# Side-chain substitutions in an antibody against a bacterial ester cyclase

A surface built largely from loops poses a chemical problem. It exposes backbone groups and charged side chains that are well served by water, and a binder must replace that water with partners of suitable shape and polarity. Here the surface belongs to a bacterial ester cyclase, and the binder is an antibody Fv.

Target sequence: MDNGPAGMIYFFNDILRPAMPDIHVTIRQQLSEGDLVTTRKTISGTQCGALLGIPATGRAVNIVVIDIVRVKDGKYLEHWGITSLPEVLSQLQN

Starting heavy and light chains: VH: QVQLVQSGAEVKKPGESVKVSCKASGYTFTDKTMHWVRQAPGQGLEWMGWIYPRMDVTQYNEKFKGRVTITADKSTSTAYMELSSLRSEDTAVYYCARKTFAFDYWGQGTTVTVSS VL: DIQMTQSPSSLSASVGDRVTITCKASQNIDDFLAWYQQKPGKAPKLLISSADDLQSGVPSRFSGSGSGTDFTLTISSLQPEDFATYFCQQYGSGPYTFGQGTKVEIK

Computed backbone of the complex, before any changes:
């Protein structure tokens, strides 16, 4: 998966949101240094559609995300992140 | 502005079927799941199942699986719940409810009475 | 199925009283817990989602707390319009289940 700004937007809008119609992001912490912004957030939703090959489960999940983005003049230039998504996907398969 | 309007009260005999409608307005119908919840007289609330209209995916409470069918008509923004092989214990108020995180909007309820 | 058990089943209180209702889940449901208010002849009304997130338009005298299996709804100063039945509900895993309800009556 592309880790840049386009890949982040695609994943949220085209992968997560269709599968989780109640998707919600909660910002837990946000820090900045220069043009870098670090965000710790939780993405929450109920899996009501197929998600990365997993049929709908009706289960609610919390996905923890920590990302760092470079922003200049209101534009996202770079994106790095780590997520609990693999663990969440494993839990949905059980 | 979000509104869920249900069809009117029904009186049925054991063995018949009932189909309750729930017309949604004030939001994009295909963006949220629609749930059905019933409440027998003087009793608590019982979840029956949901539909996700965008993908036409349903899930049912196993207690009702085989007797309940939940459908949606995207062109009219209307969800339906059909309960077959009615029994007297199916006498209840039936609600549709939209889910965001929890059930944030409910229909007014449809009373279904099953009597001999 | 996840069972939701409320305490008490009913209570009598006066306007101005602090009211606390508890809800226990038979297994961990993280924070996937909602509270509803229901008046006779009416549909339930959502008060709180995610255990402690107050729904828009709900008075600030209502609050929720807890996570995992033990949850609490608190009304800090009971008002005449708060006499109703309250339900907790888990939405973490289907079938989504409700507590049996707590009826709050005027003393």
């Amino acid at each position: 998966m592309d880790n840049g700004p386009a890949g982040m937007i695609y994943f949220f809008n085209d992968i997560l949101r269709p599968a989780m119609p109640d998707i919600h992001v909660t910002i837990r912490q946000q820090l900045s240094e220069g043009d870098l912004v670090t965000t710790r957030k939780t993405i929450s939703g109920t899996q009501c559609g197929a998600l990365l090959g997993i049929p709908a489960t009706g289960r609610a999940v919390n996905i923890v995300v920590i990302d760092i983005v470079r922003v200049k003049d209101g534009k996202y230039l770079e994106h790095w992140g780590i997520t609990s998504l693999p663990e969440v996907l494993s839990q949905l398969q059980n | 502005q979000v509104q869920l309007v249900q069809s009117g009260a029904e009186v049925k005999k054991p063995g018949e079927s009932v189909k309750v409608s729930c017309k949604a307005s004030g939001y994009t119908f295909t963006d949220k799941t629609m749930h059905w919840v019933r409440q027998a007289p003087g009793q608590g609330l019982e979840w029956m199942g949901w539909i996700y209209p965008r993908m036409d995916v349903t899930q049912y409470n196993e207690k009702f699986k085989g007797r309940v069918t939940i459908t949606a008509d995207k062109s009219t923004s209307t969800a339906y719940m059909e309960l077959s092989s009615l029994r007297s214990e199916d006498t209840a108020v039936y609600y549709c409810a939209r889910k965001t995180f929890a059930f944030d909007y409910w229909g007014q309820g449809t009373t279904v009475t099953v009597s001999s | 199925d996840i069972q939701m058990t409320q305490s008490p089943s009913s209570l009598s209180a006066s306007v101005g009283d602090r009211v606390t209702i508890t809800c226990k889940a038979s297994q961990n449901i993280d924070d996937f817990l909602a509270w509803y208010q229901q008046k006779p002849g009416k549909a339930p009304k959502l008060l709180i989602s995610s255990a402690d997130d107050l729904q828009s338009g709900v008075p600030s005298r209502f609050s929720g707390s807890g996570s995992g299996t033990d949850f609490t709804l608190t009304i800090s100063s009971l008002q005449p319009e708060d006499f109703a039945t309250y339900f907790c509900q888990q939405y973490g895993s289907g079938p989504y289940t409700f507590g049996q309800g707590t009826k709050v009556e005027i003393k």

Every structure and outcome here is computed, with nothing measured in a laboratory. Numbering is sequential along each chain, and residues marked heavy or light belong to the antibody. Each candidate is built on and compared with the baseline, the best design so far.

## Heavy Lys32Ile/Thr33Leu/Phe101His and light Gly92Gln

The predicted effect on affinity is strongly detrimental. In the baseline, heavy Lys32 grazes target Pro21, heavy Thr33 rests on target Cys48, heavy Phe101 lies against target His24, and light Gly92 hydrogen-bonds to target Ala60, backbone to backbone. The candidate has no reliable pose, so its contacts are unknown.

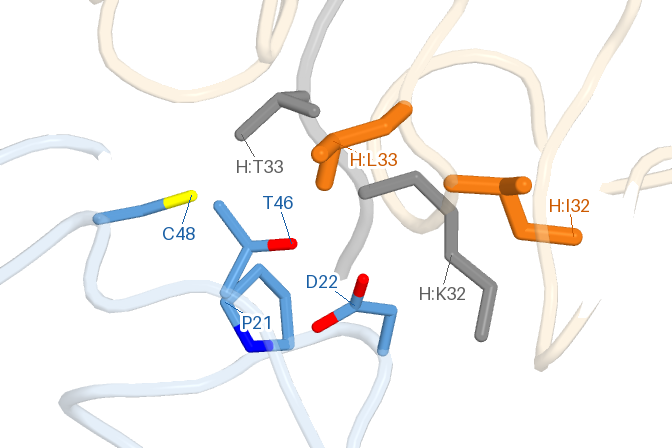
Heavy Thr33Leu/Lys32Ile near target Pro21 and Cys48, with old side chains gray, new ones orange and target residues blue. Here and below, any dashes link polar atoms that lie close in one sampled model; only those that persist from model to model count as bonds in the text.

## Heavy Asp31Gln/Val57Gly/Thr100Ile and light Tyr96Glu

Here the substitutions sharply lower predicted binding. The three heavy residues only skim the target, while light Tyr96 hydrogen-bonds to the backbone of target Gly58. Glutamate brings a charge that is costly to bury, but without a dependable pose the cause stays open.

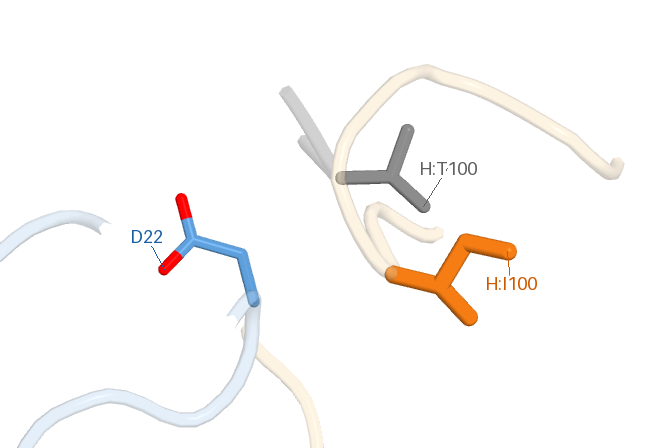
Heavy Thr100Ile beside target Asp22.

## Heavy Val57Leu and light Gly92Asn

In this variant, the modelled bond with the target is far weaker than in the baseline. Heavy Val57 brushes target Cys48 and Ala56, and light Gly92 sits close to target Ala60. Both replacements add bulk, so crowding may explain why no convincing complex emerges.

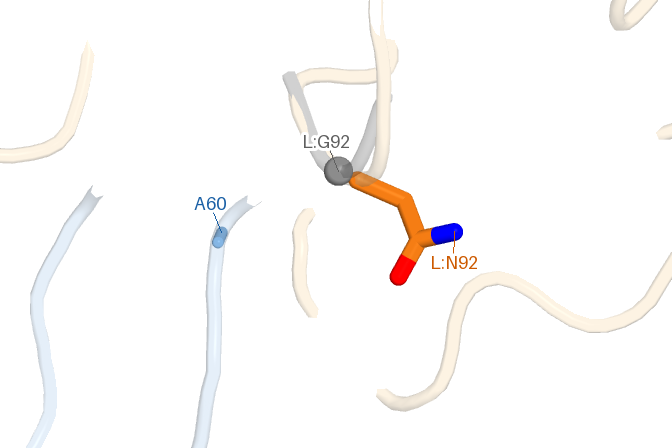
Light Gly92Asn near target Ala60, overlaid on the baseline pose.

## Light Gly94Thr/Tyr96Ser

Little effect on affinity is expected. Light Thr94 grazes target Gly58 as glycine does, while the short light Ser96 loses tyrosine's hydrogen bond to that residue's backbone. The bond therefore appears dispensable, at least alongside threonine. The baseline stays.

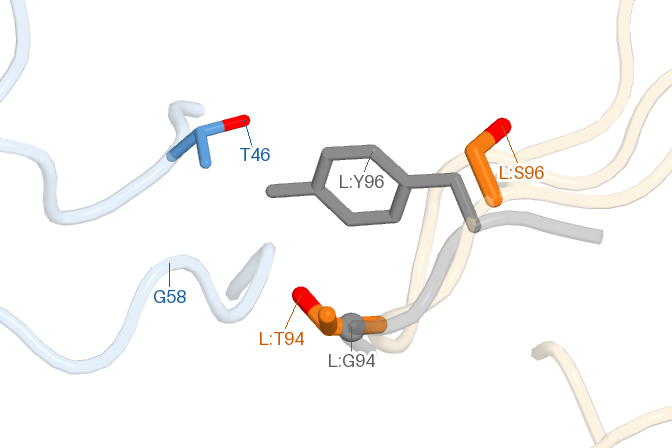
Light Tyr96Ser/Gly94Thr near target Thr46 and Gly58.

## Heavy Thr33Lys/Phe101Trp and light Gly92Phe/Gly94Ser

These changes greatly reduce predicted binding. Larger side chains arrive at the contacts with target Cys48, His24 and Ala60, and a serine beside target Gly58. The pose becomes uncertain, perhaps because the surface cannot accommodate so much added volume.

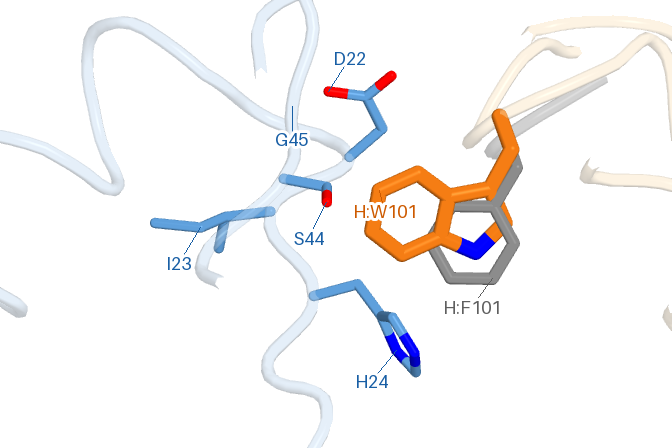
Heavy Phe101Trp near target Asp22, His24 and Ser44, overlaid on the baseline pose.

## Heavy Thr33Ser/Tyr52Asn

This variant is expected to hold the target much more weakly. Heavy Tyr52 packs against target Pro21 and Cys48 and hydrogen-bonds to the backbone of target Pro18. Asparagine lacks its ring and reach, while serine drops the methyl of heavy Thr33. No trustworthy pose remains, plausibly because packing around target Cys48 thins.

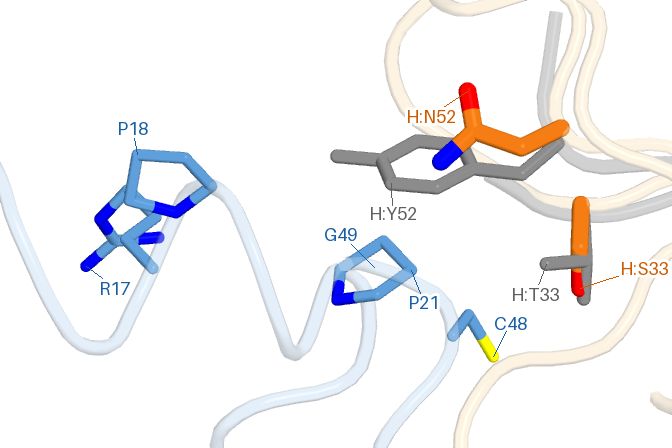
Heavy Tyr52Asn/Thr33Ser near target Pro18, Pro21 and Cys48, overlaid on the baseline pose.

## Heavy Asp31Phe/Tyr52Asp/Thr100Leu and light Asp31Pro

The computed effect on affinity is severely detrimental. Apart from heavy Tyr52, the original residues make only glancing contacts, with target Pro21, Asp22 and Asn62. Aspartate seems a poor substitute for a ring lying on proline and cysteine, though the unresolved pose prevents assigning blame.

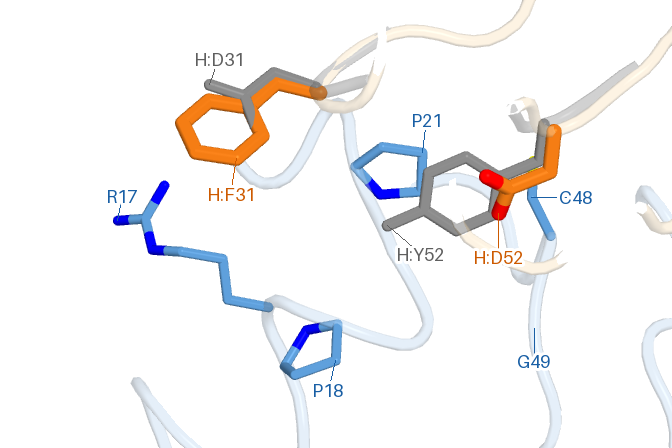
Heavy Tyr52Asp/Asp31Phe near target Pro18, Pro21 and Cys48, overlaid on the baseline pose.

## Heavy Asp31Arg/Tyr52Lys/Thr100Ser and light Phe32Val

Here predicted binding falls steeply. Two aromatic rings go together: heavy Tyr52, and light Phe32, which covers target Ala60, Val61 and Asn62. Neither flexible lysine nor small valine offers a broad, flat face, which may be why the complex cannot be placed reliably.

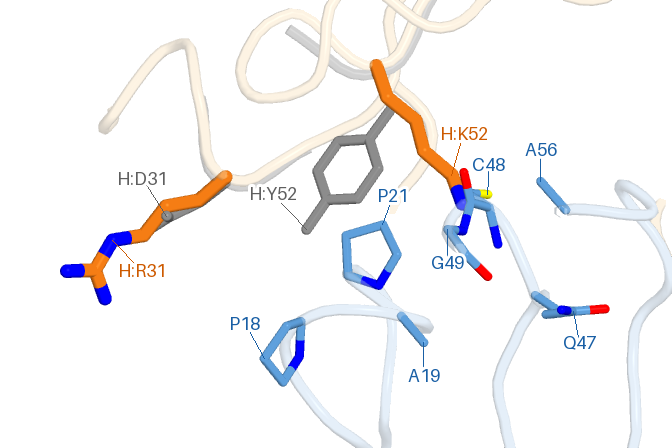
Heavy Tyr52Lys/Asp31Arg near target Pro18, Pro21 and Cys48, overlaid on the baseline pose.

## Heavy Phe101Gln and light Asp30Ile/Gly92Ala/Ser93Asp

In this variant, the predicted bond with the target is stronger than in the baseline. Heavy Gln101 preserves the packing on target His24 and adds a hydrogen bond to it, which phenylalanine's ring cannot make. Light Asp93 packs against target Arg59, which serine only grazes, and their opposite charges may help.

Light Ala92 retains the backbone bond to target Ala60, and light Ile30 just reaches target Asn62, where aspartate has no lasting contact. The gain belongs to the group, and all four substitutions enter the baseline.

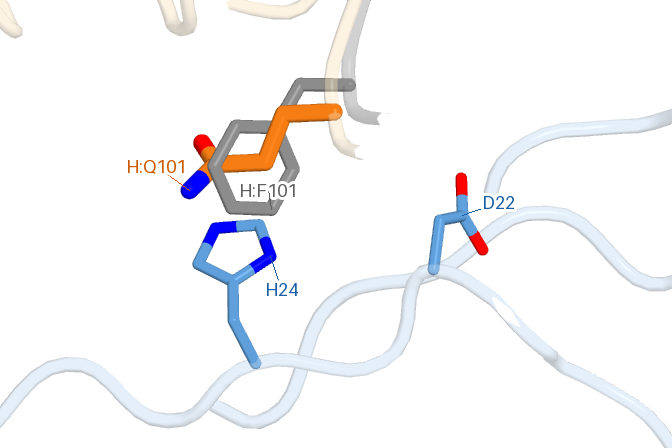
Heavy Phe101Gln beside target Asp22 and His24.

## Heavy Lys32Asp/Trp50Val and light Phe32Ile/Tyr96Asn

The expected effect on affinity is heavily unfavorable. Heavy Trp50 covers target Cys48 and Gly58, and light Phe32 spans target Ser44 and Ala60 through Asn62. Valine and isoleucine are hydrophobic but smaller, so lost packing area is a possible reason that no clear pose is found.

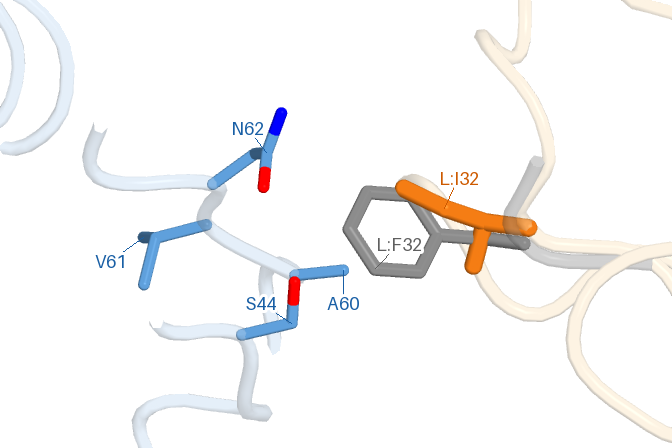
Light Phe32Ile near target Ser44, Ala60, Val61 and Asn62, overlaid on the baseline pose.

## Heavy Thr33Arg/Tyr52Arg and light Phe32Met/Asp93Tyr

This set markedly lowers modelled binding. Two arginines replace uncharged residues touching target Cys48, methionine replaces the ring over target Val61, and the negative charge beside target Arg59 disappears. Any of these could matter, and the pose is too uncertain to separate them.

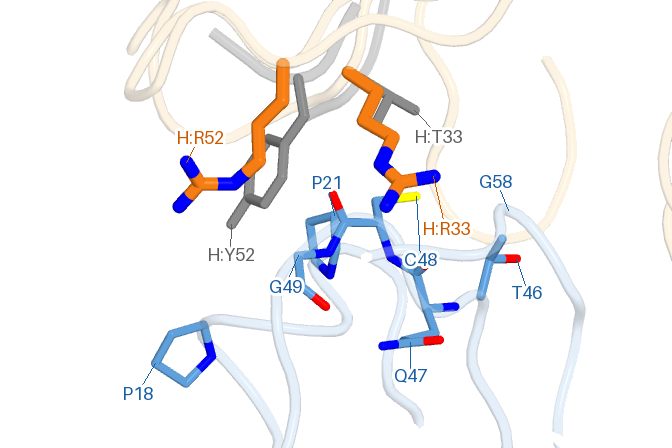
Heavy Tyr52Arg/Thr33Arg near target Pro21 and Cys48, overlaid on the baseline pose.

## Heavy Trp50Ser/Gln59Thr

The variant's computed hold on the target is far weaker than the baseline's. Serine removes the large ring over target Cys48 and Gly58, and threonine may be too short to keep heavy Gln59's hydrogen bond to the target Thr57 backbone. No credible pose is available to check either idea.

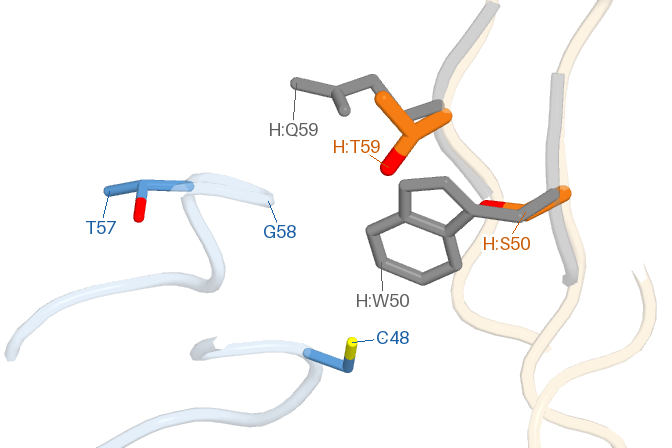
Heavy Gln59Thr/Trp50Ser near target Cys48, Thr57 and Gly58, overlaid on the baseline pose.

## Heavy Met55Gln/Thr100Asp

The predicted effect on affinity is beneficial. Heavy Met55 simply packs on target Pro18, whereas glutamine hydrogen-bonds to the backbones of target Pro18 and Ala50 and rests on target Gly49. An amide both donates and accepts hydrogen bonds, which suits exposed backbone. Heavy Asp100, like threonine, only skims target Asp22, so its role is unexplained.

Nearby, heavy Lys32 gains a hydrogen bond to the target Pro21 backbone, the heavy Gln101 backbone bonds to target Asp22, and heavy Tyr52 reaches target Gly49. Heavy Trp50 loses its packing on target Gly58. Both substitutions carry forward.

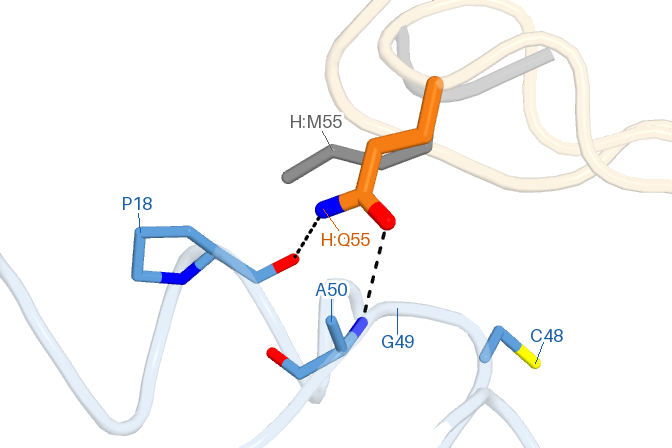
Heavy Met55Gln near target Pro18, Gly49 and Ala50.

## Heavy Ala102Gly and light Asp31Glu

Here the pair raises predicted binding. Light Asp31 hardly reaches target Arg28, but glutamate, one methylene longer, forms a salt bridge with it. Heavy position 102 has no steady target contact before or after, and heavy Gln101 loses its backbone bond to target Asp22. The salt bridge is the likelier source of the gain, though it is not tested alone. Both changes join the baseline.

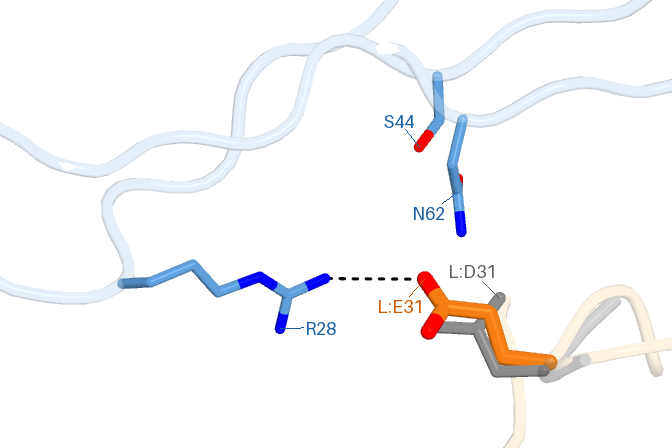
Light Asp31Glu near target Arg28, Ser44 and Asn62.

## Heavy Lys32Tyr/Asp100Thr and light Phe32Trp/Tyr96Trp

In this variant, the modelled bond with the target is weaker than in the baseline. Light Trp32 keeps phenylalanine's contacts and adds target Ser44, while light Trp96 trades the hydrogen bond to target Gly58 for packing on target Thr46. Heavy Tyr32 loses lysine's bond to target Pro21, and heavy Thr100 still grazes target Asp22.

Elsewhere, heavy Lys99 loses its hydrogen bond to target Thr46, and light Asp93 its packing on target Arg59. The added ring surface apparently fails to repay these losses.

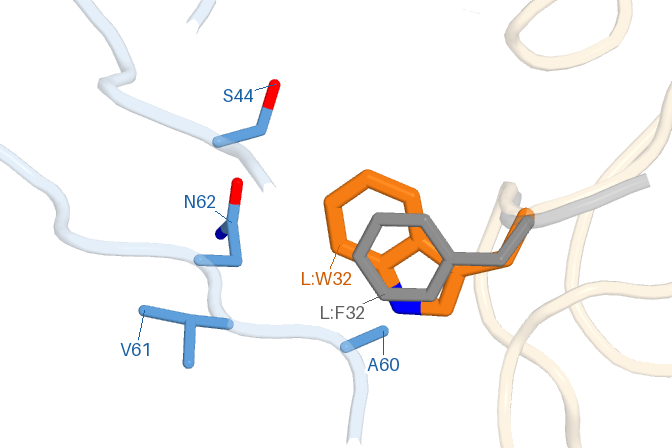
Light Phe32Trp near target Ser44, Ala60, Val61 and Asn62.

## Heavy Asp31Trp/Tyr52His and light Ala92Asp/Tyr96Phe

The expected effect on affinity is strongly detrimental. Histidine is aromatic but shorter than heavy Tyr52, which now touches target Pro18, Pro21, Cys48 and Gly49. Light Asp92 adds bulk and charge at the backbone pairing with target Ala60. Either may hurt, but the pose is again unreliable.

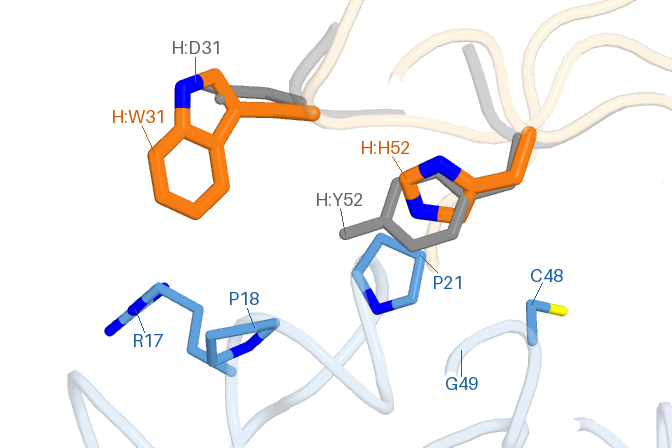
Heavy Tyr52His/Asp31Trp near target Pro18, Pro21 and Cys48, overlaid on the baseline pose.

## The resulting design

The best design combines heavy Met55Gln/Thr100Asp/Phe101Gln/Ala102Gly with light Asp30Ile/Asp31Glu/Gly92Ala/Ser93Asp. Its interface is modelled with confidence, and it is predicted to bind far better than the start.

Final heavy and light chains: VH: QVQLVQSGAEVKKPGESVKVSCKASGYTFTDKTMHWVRQAPGQGLEWMGWIYPRQDVTQYNEKFKGRVTITADKSTSTAYMELSSLRSEDTAVYYCARKDQGFDYWGQGTTVTVSS VL: DIQMTQSPSSLSASVGDRVTITCKASQNIIEFLAWYQQKPGKAPKLLISSADDLQSGVPSRFSGSGSGTDFTLTISSLQPEDFATYFCQQYADGPYTFGQGTKVEIK

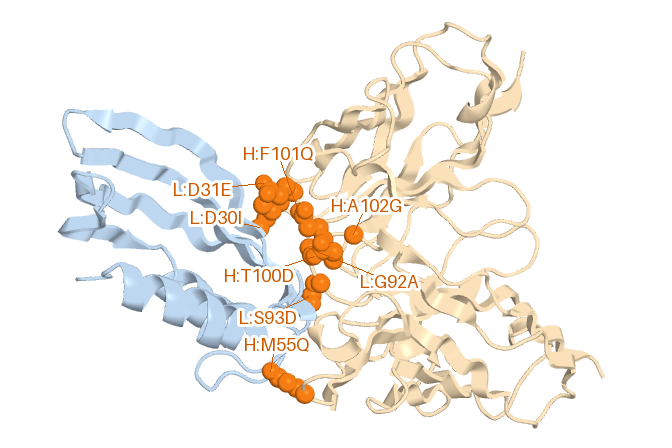
The final complex, with the target pale blue, the binder pale orange and side chains that differ from the start as orange spheres.

## What this target wants from a binder

The predictions favor heavy Trp50, Tyr52 and compact Thr33 around target Cys48, with light Phe32 over target Ala60 through Asn62. Around this packing they favor polar side chains with enough reach: heavy Lys32, Gln55 and Gln59 for exposed target backbone, and heavy Gln101 for target His24. Charges pair with their opposites, heavy Lys99 with target Asp22, light Glu31 with target Arg28, and light Asp93 beside target Arg59.

Light position 92 appears to need a small residue for its backbone bond to target Ala60, whereas light position 96 can tolerate serine. The predictions disfavor shrinking the central aromatics, placing charge against target Cys48, and enlarging light position 92 beyond alanine. Since every substitution comes in a group, these preferences remain inferences.